# Reshaping a minibinder for a SAM-dependent methyltransferase

The target is a SAM-dependent methyltransferase from Bacillota, and the sequence here may cover just one domain of it.

Target sequence: MQLSARMERLASKVPYGSRLADVGTDHGYIPIALVLGGRISFAVAMDVNPGPLKRAEEHIRGQKLSAYIETRLSDGLTALRAGEADTVLIAGMGGALTVRILKGGAHCLCDVKELILQPQSEIHLVRKWLCENGYRITEEDMVQDAGKFYPIMKAVHGEQQTPGEVELYYGSTDRQKSPAVFEAYIRNELRKNENIRRRLKEHGQENSVRMGELEKEKRRLEEALYGISRQKRGETEYEMQ

The binder is a 77-residue minibinder, which at the outset cannot be placed on the target with any certainty.

Starting binder: MSKRPLTPEEEAAEDARVAALWRSQFEQVAVIMKRHAERVAAGTGTEEQLEAELKELLERGRANGERIRAMEPEELR

The two are predicted to dock like this:
Amino acid sequence: MQLSARMERLASKVPYGSRLADVGTDHGYIPIALVLGGRISFAVAMDVNPGPLKRAEEHIRGQKLSAYIETRLSDGLTALRAGEADTVLIAGMGGALTVRILKGGAHCLCDVKELILQPQSEIHLVRKWLCENGYRITEEDMVQDAGKFYPIMKAVHGEQQTPGEVELYYGSTDRQKSPAVFEAYIRNELRKNENIRRRLKEHGQENSVRMGELEKEKRRLEEALYGISRQKRGETEYEMQ
Amino acid sequence: MSKRPLTPEEEAAEDARVAALWRSQFEQVAVIMKRHAERVAAGTGTEEQLEAELKELLERGRANGERIRAMEPEELR
Repeated sequence: MQLSARMERLASKVPYGSRLADVGTDHGYIPIALVLGGRISFAVAMDVNPGPLKRAEEHIRGQKLSAYIETRLSDGLTALRAGEADTVLIAGMGGALTVRILKGGAHCLCDVKELILQPQSEIHLVRKWLCENGYRITEEDMVQDAGKFYPIMKAVHGEQQTPGEVELYYGSTDRQKSPAVFEAYIRNELRKNENIRRRLKEHGQENSVRMGELEKEKRRLEEALYGISRQKRGETEYEMQ
Repeated sequence: MSKRPLTPEEEAAEDARVAALWRSQFEQVAVIMKRHAERVAAGTGTEEQLEAELKELLERGRANGERIRAMEPEELR
């Protein structure tokens, strides 16, 4: 069994000895790899849809791992019991859905030591919710897989002041584990933004709501890129002195 | 409880050690699966033997993980 670069990076975030809940499991690949790799001995692979969950069950059984990994039909965290998991993985979903799942997990999240999150859209909603609801983001990461960029974050219980808008959208550069990949992502988003804005101008839509949103996005991306550049120059100049 | 944070060098060394353990475990799984496939092809393989070998390996992996956690600075345990 081989994991994609995205799945491999997500698996690497799970602490040794975790009791894992994998929400929206993708055929059970991550829990299977973690158990086979000796990193954990217990996981609950969860999905809201019976079909994907059945396929995960078949993969688990085929690898002889049914004693270690349980499949469970669940709408987000609703079927996870208190104390059952100390690590929760939510990956491959939009940010709004990720927040909804976290909101629905009050009964079990107090016992969870670590969240591993890979939202694929509206990521600022996830960071905002975490900071406003008693979580602290301890790690940012970024993986490029098949031409797409995937932000990953780790969070624990704790207090954190809600950061400014740029950090909400793109994450802390200080906690970023893959700064070169992150810079590539920001530059790619700027190119995409510029192309769309140019197309809108060519079609007479300069004053549209969409253009306004794209201009706000552009400013956030430029500020993020400037921050990356300052950090690199500051470190270099300080060390050379 | 008050442990110093790891230096960047110490953190990188620990990450490399954990990654190597991860790879070594998967290499051993691959050896077990290959031997099982060879035994099946020879008419001597049993599922019970495969399950026993995997269980032993997974228990060693858990024990190694416990050693790693015991050797970490307090803030990482």

The target's site combines helix residues, including A11, the run from A33 to G37, and Q63, with loop residues such as Y16, R39, K64 and Y68.

All structures and binding changes here are computed predictions, not measurements. Each step tries one or more swaps on the working design, the best binder so far, and is judged against it.

## Step 1: F26L

F26 sits in the binder's first helix, and without a reliable starting pose its contacts are unknown. What would you expect if it became leucine?

Prediction: Stronger binding, probably.

The binder now takes a definite position, with L26 against target L36 and G37. Leucine is hydrophobic but smaller than phenylalanine, so it may fit this stretch more easily. F26L joins the working design.

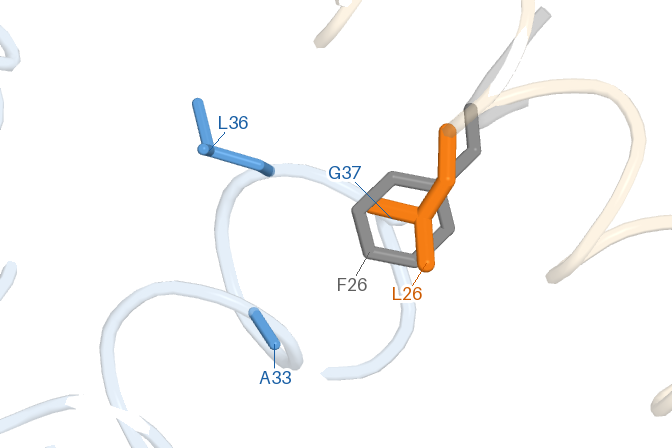
F26L, with the old side chain in gray, the new one in orange, and target A33, L36 and G37 in blue. In every panel, a dashed line is a polar contact in that particular model; the text goes by what most predictions agree on, which may be fewer bonds.

## Step 2: Q25F

Next door in the binder, Q25 hydrogen bonds to the backbone of target L36 and rests against G37. Is binding worse or better with phenylalanine here?

Prediction: Much worse.

The binder no longer has a trustworthy placement. Phenylalanine cannot make that hydrogen bond, and its rigid ring may be too bulky so near the target's backbone. Q25 stays.

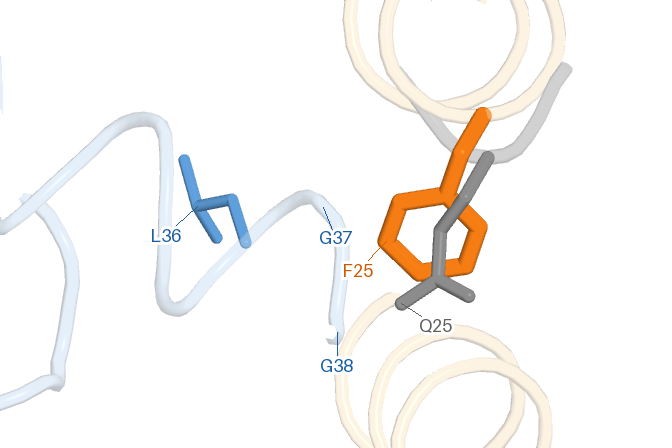
Q25F beside target L36, G37 and G38.

## Step 3: V29Y

V29, a turn further along the binder's first helix, leans on target L36. Is a swap to tyrosine a gain, a loss or neutral for binding?

Prediction: About neutral.

Y29 still meets L36 and adds a hydrogen bond to target Q63. Meanwhile, binder W22 loses touch with target L34, and binder L26 with target G37. These changes plausibly cancel out, and the working design keeps valine.

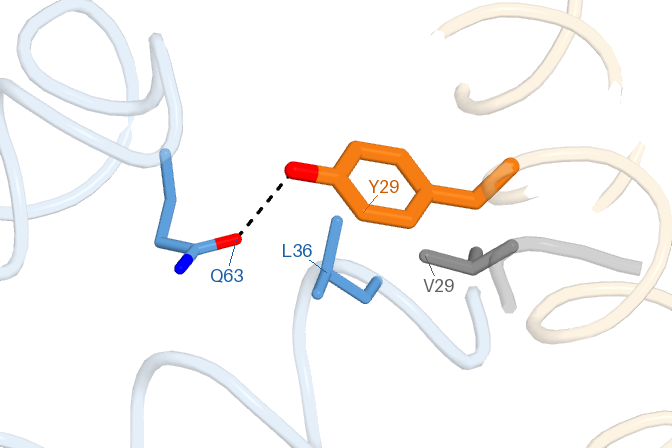
V29Y with target L36 and Q63.

## Step 4: E51W

In the binder's second helix, E51 lies against target K64. Would you expect tryptophan here to help the binder engage?

Prediction: No, it should hinder engagement.

The binding pose becomes uncertain. A negative glutamate is a natural neighbor for a positive lysine, and a large neutral ring probably gives up that attraction. The swap is dropped.

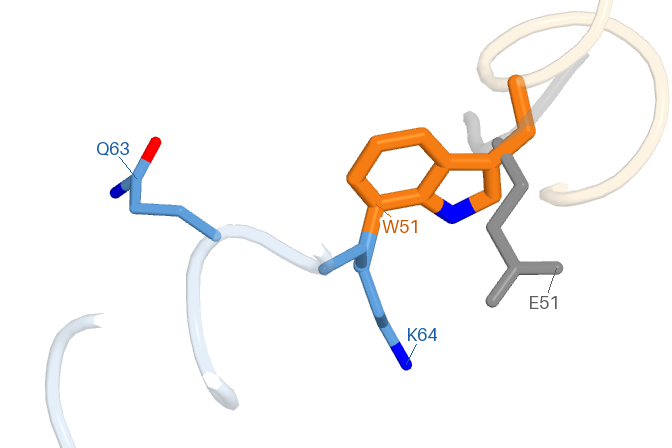
E51W near target Q63 and K64.

## Step 5: W22V, V29W, E47Y and R69N

In the binder's first helix, W22 spreads across target A11, A33, L34, G37 and R39, while V29 meets target L36. In the second, E47 forms a salt bridge with target K64, and R69 lies against target Y16. Do W22V, V29W, E47Y and R69N together make this a weaker binder?

Prediction: Yes, far weaker.

No dependable pose emerges. Shrinking the broad ring at 22 and removing the salt bridge are both plausible causes, but this step cannot separate the four swaps. None is kept.

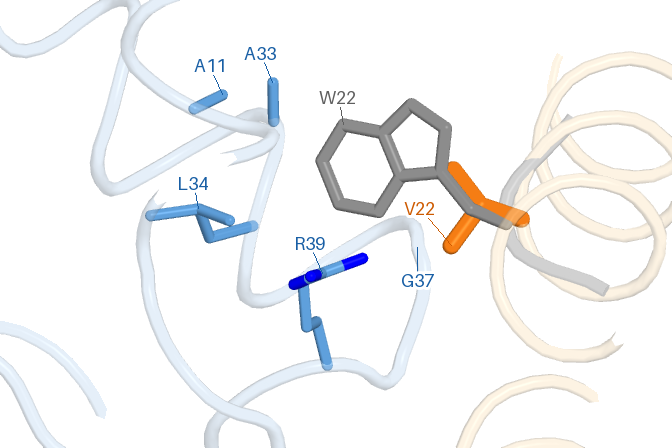
W22V, with the variant laid onto the earlier design's pose, among target A11, A33, L34, G37 and R39.

## Step 6: E14L, W22F, L58M and G65Y

In the binder's first helix, E14 has no lasting target contact, and W22 covers the patch around target A33 and L34. In the second, L58 touches target L36 and Y68, while G65 only grazes target Y16. What would you expect from E14L, W22F, L58M and G65Y together?

Prediction: Expect stronger binding.

F22 reaches the same residues as the tryptophan, M58 adds target V35, and Y65 settles against Y16. L14 still has no steady partner. Binder L54 picks up target L36, although binder Q25 loses its backbone hydrogen bond and L26 parts from target L36 and G37.

A flexible methionine and a new aromatic ring may fill out the second helix's contact face, but no single swap can be credited from this result. All four carry forward.

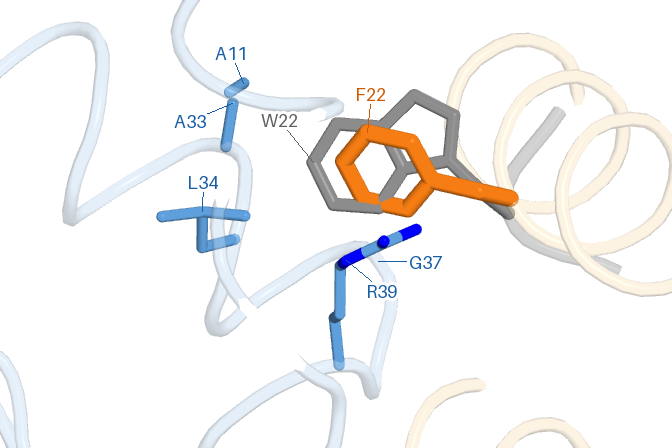
W22F among target A11, A33, L34, G37 and R39.

## Step 7: F22A

The binder's F22 now spans target A11, A33, L34, G37 and R39. Is binding worse or better when it is trimmed to alanine?

Prediction: Worse, by a wide margin.

The binder cannot be reliably positioned. Tryptophan and phenylalanine both cover this mostly nonpolar patch, whereas alanine's methyl group probably leaves it bare. F22 stays.

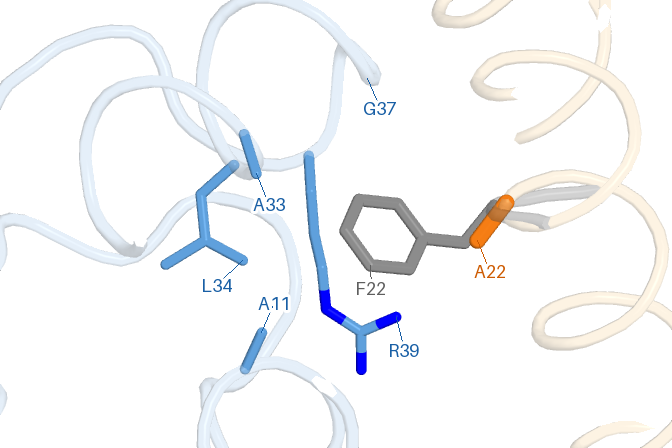
F22A, with the variant overlaid on the earlier design's pose, beside target A11, A33, L34, G37 and R39.

## Step 8: E53D

E53, in the binder's second helix, makes no consistent contact with the target. Aspartate keeps its charge on a side chain one carbon shorter. Is E53D a gain, a loss or neutral?

Prediction: A gain.

D53 has no consistent partner either, so the contacts do not explain the improvement. The swap enters the working design.

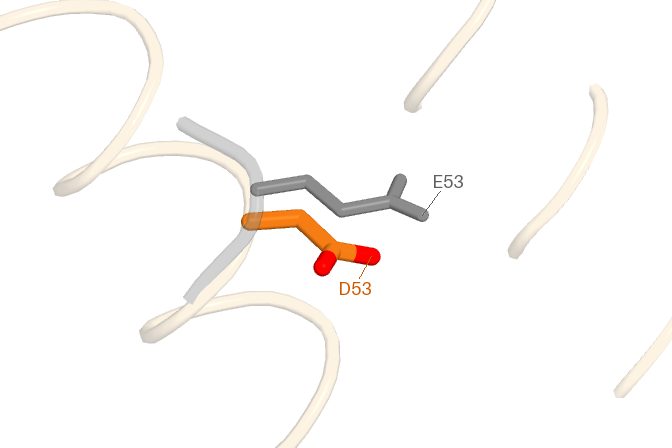
E53D, with no target residue close enough to be drawn.

## Step 9: E51Q

Binder E51 still rests against target K64. Glutamine has nearly the same shape but no charge. Would you expect E51Q to help the binder engage?

Prediction: No, it should hinder engagement severely.

Q51 continues to touch K64, while binder M58 loses a contact with target L65. Since both tryptophan and the similarly sized glutamine fare worse, the negative charge probably matters here, even without a modelled salt bridge. E51 is retained.

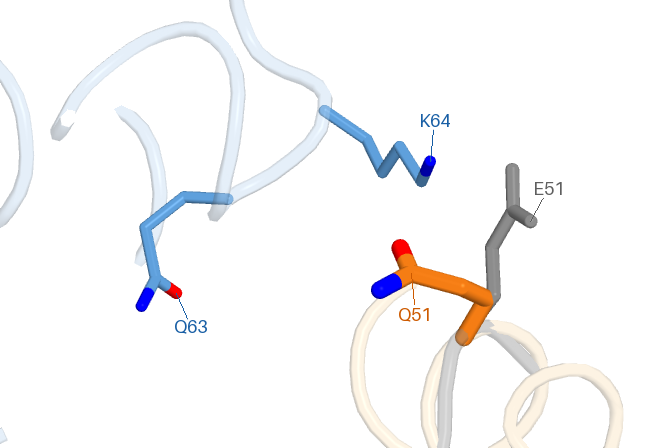
E51Q, with the old binder laid onto the new pose, near target Q63 and K64.

## Step 10: M58L

M58, in the binder's second helix, nestles among target V35, L36, L65 and Y68. Does returning it to leucine weaken the binder?

Prediction: Yes, greatly.

The pose is no longer well defined. This step isolates one swap from step 6 and suggests that methionine's long, unbranched chain suits the hydrophobic cluster. Leucine did allow a clear pose in earlier designs, so the preference may depend on the other swaps made since. M58 stays.

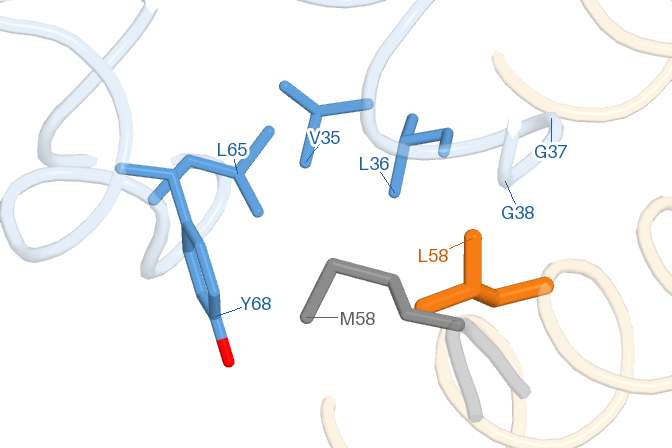
M58L with target V35, L36, G37, G38, L65 and Y68.

## Step 11: V18M

V18, in the binder's first helix, just brushes target R39. What would you expect with methionine in its place?

Prediction: Stronger binding is likely.

M18 also only brushes R39, but binder Y65 gains a hydrogen bond to that arginine. The benefit may be indirect, with the longer side chain helping its neighbors line up. Methionine also generally suits a helix better than valine does. V18M is kept.

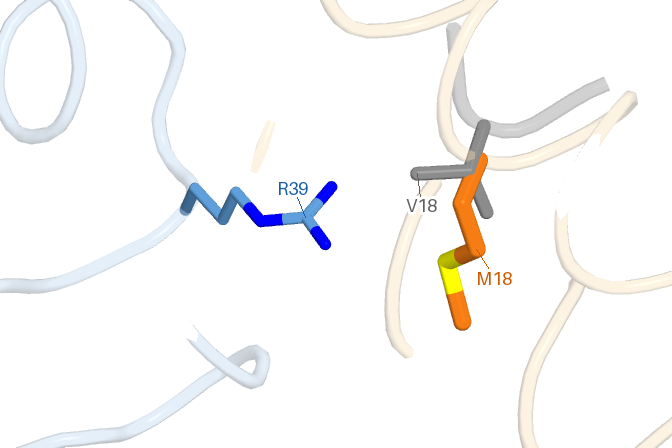
V18M beside target R39.

## Step 12: L50P

L50 lies in the binder's second helix, in glancing contact with target K64. Is binding worse or better with proline here?

Prediction: Far worse.

The variant finds no convincing placement. Proline lacks the backbone NH that helps hold a helix together, so it may distort the segment presenting binder E47 and E51 to K64. The working design keeps leucine.

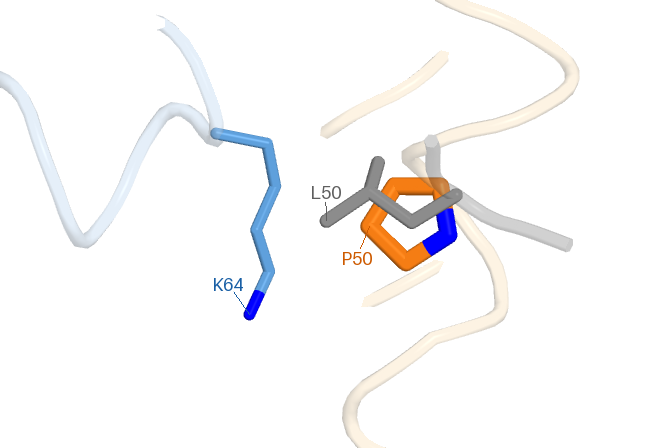
L50P near target K64.

## Step 13: Y65E

Y65, in the binder's second helix, lies against target Y16, G38 and R39 and hydrogen bonds to R39. Would you label a swap to glutamate a gain, a loss or neutral?

Prediction: A large loss.

Although glutamate could in principle pair with the arginine, the binder's position becomes uncertain. Earlier designs held a pose with glycine here, so the missing ring may be only part of the cause. Pressing a charge against Y16 and G38 could carry its own cost. Y65 stays.

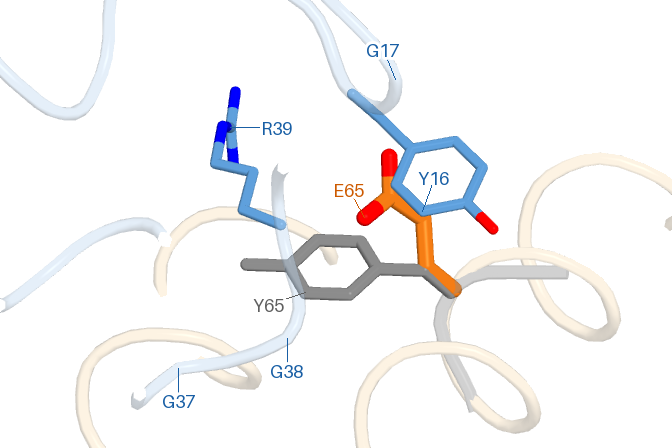
Y65E, with the variant laid onto the earlier design's pose, beside target Y16, G17, G37, G38 and R39.

## Step 14: A30P

A30, in the binder's first helix, makes only faint contact with target M1. Would you expect proline here to help the binder engage?

Prediction: Yes, it should help.

P30 still hardly reaches M1, but contacts shift elsewhere. Binder F22 trades target G37 for L3, and binder L54 trades target L36 for K64. Proline may bend the first helix in a way that reseats the binder, which would make its effect very dependent on position. A30P carries forward.

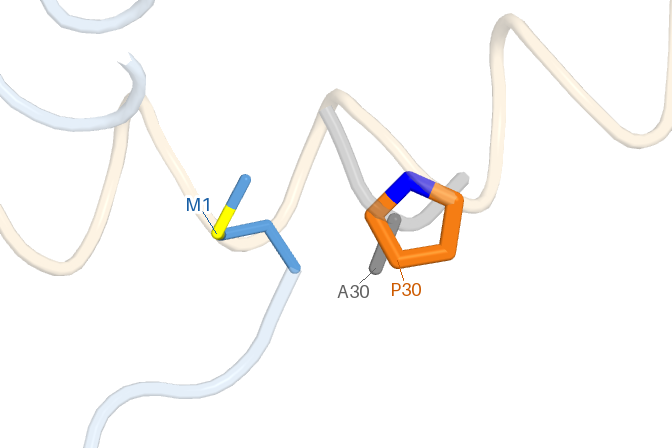
A30P near target M1.

## Step 15: L57A

L57, in the binder's second helix, only skims target L36. Does cutting it back to alanine make a weaker binder?

Prediction: Yes, weaker.

A57 has no persistent target contact. So little is lost at the interface that leucine may also serve to brace the binder's own fold. L57 stays.

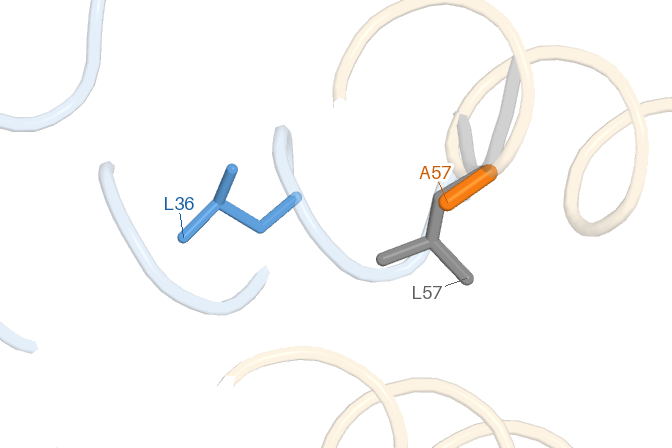
L57A beside target L36.

## The final design

The best design is the one from step 14, predicted to bind far better than the start and with a confidently modelled interface. It carries E14L, V18M, W22F, F26L, A30P, E53D, L58M and G65Y.

Final binder: MSKRPLTPEEEAALDARMAALFRSQLEQVPVIMKRHAERVAAGTGTEEQLEADLKELMERGRANYERIRAMEPEELR

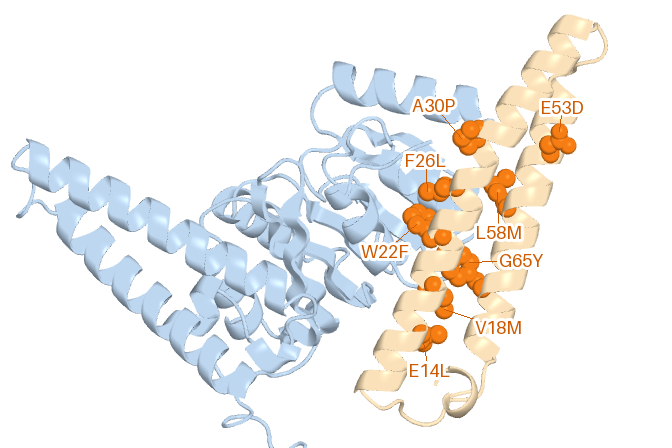
The whole final complex, with the target in pale blue, the binder in pale orange, and side chains that differ from the start as orange spheres.

## What this target wants from a binder

The predictions favor large, mostly nonpolar side chains at binder positions 22, 58 and 65. Position 22 calls for an aromatic ring over target L3, A11, A33 and L34. At 58, methionine is preferred among target V35, L36, L65 and Y68. At 65, tyrosine both covers target Y16 and hydrogen bonds to R39.

They also favor negative charge around target K64, where binder E47 forms a salt bridge and E51 tolerates neither neutral replacement tried.

Around these, the modelled interface uses moderately sized binder residues, Q25, L26 and V29, along target A33 to G37. Binder R23 pairs with target E8, and binder R62, E66 and R69 gather around target Y16, though none of those four is tested alone. M18, P30 and D53 are favored despite little or no direct contact.

The predictions argue against shrinking binder position 22 or 57, returning 58 to leucine, neutralizing 51, or placing phenylalanine at 25, proline at 50 or glutamate at 65.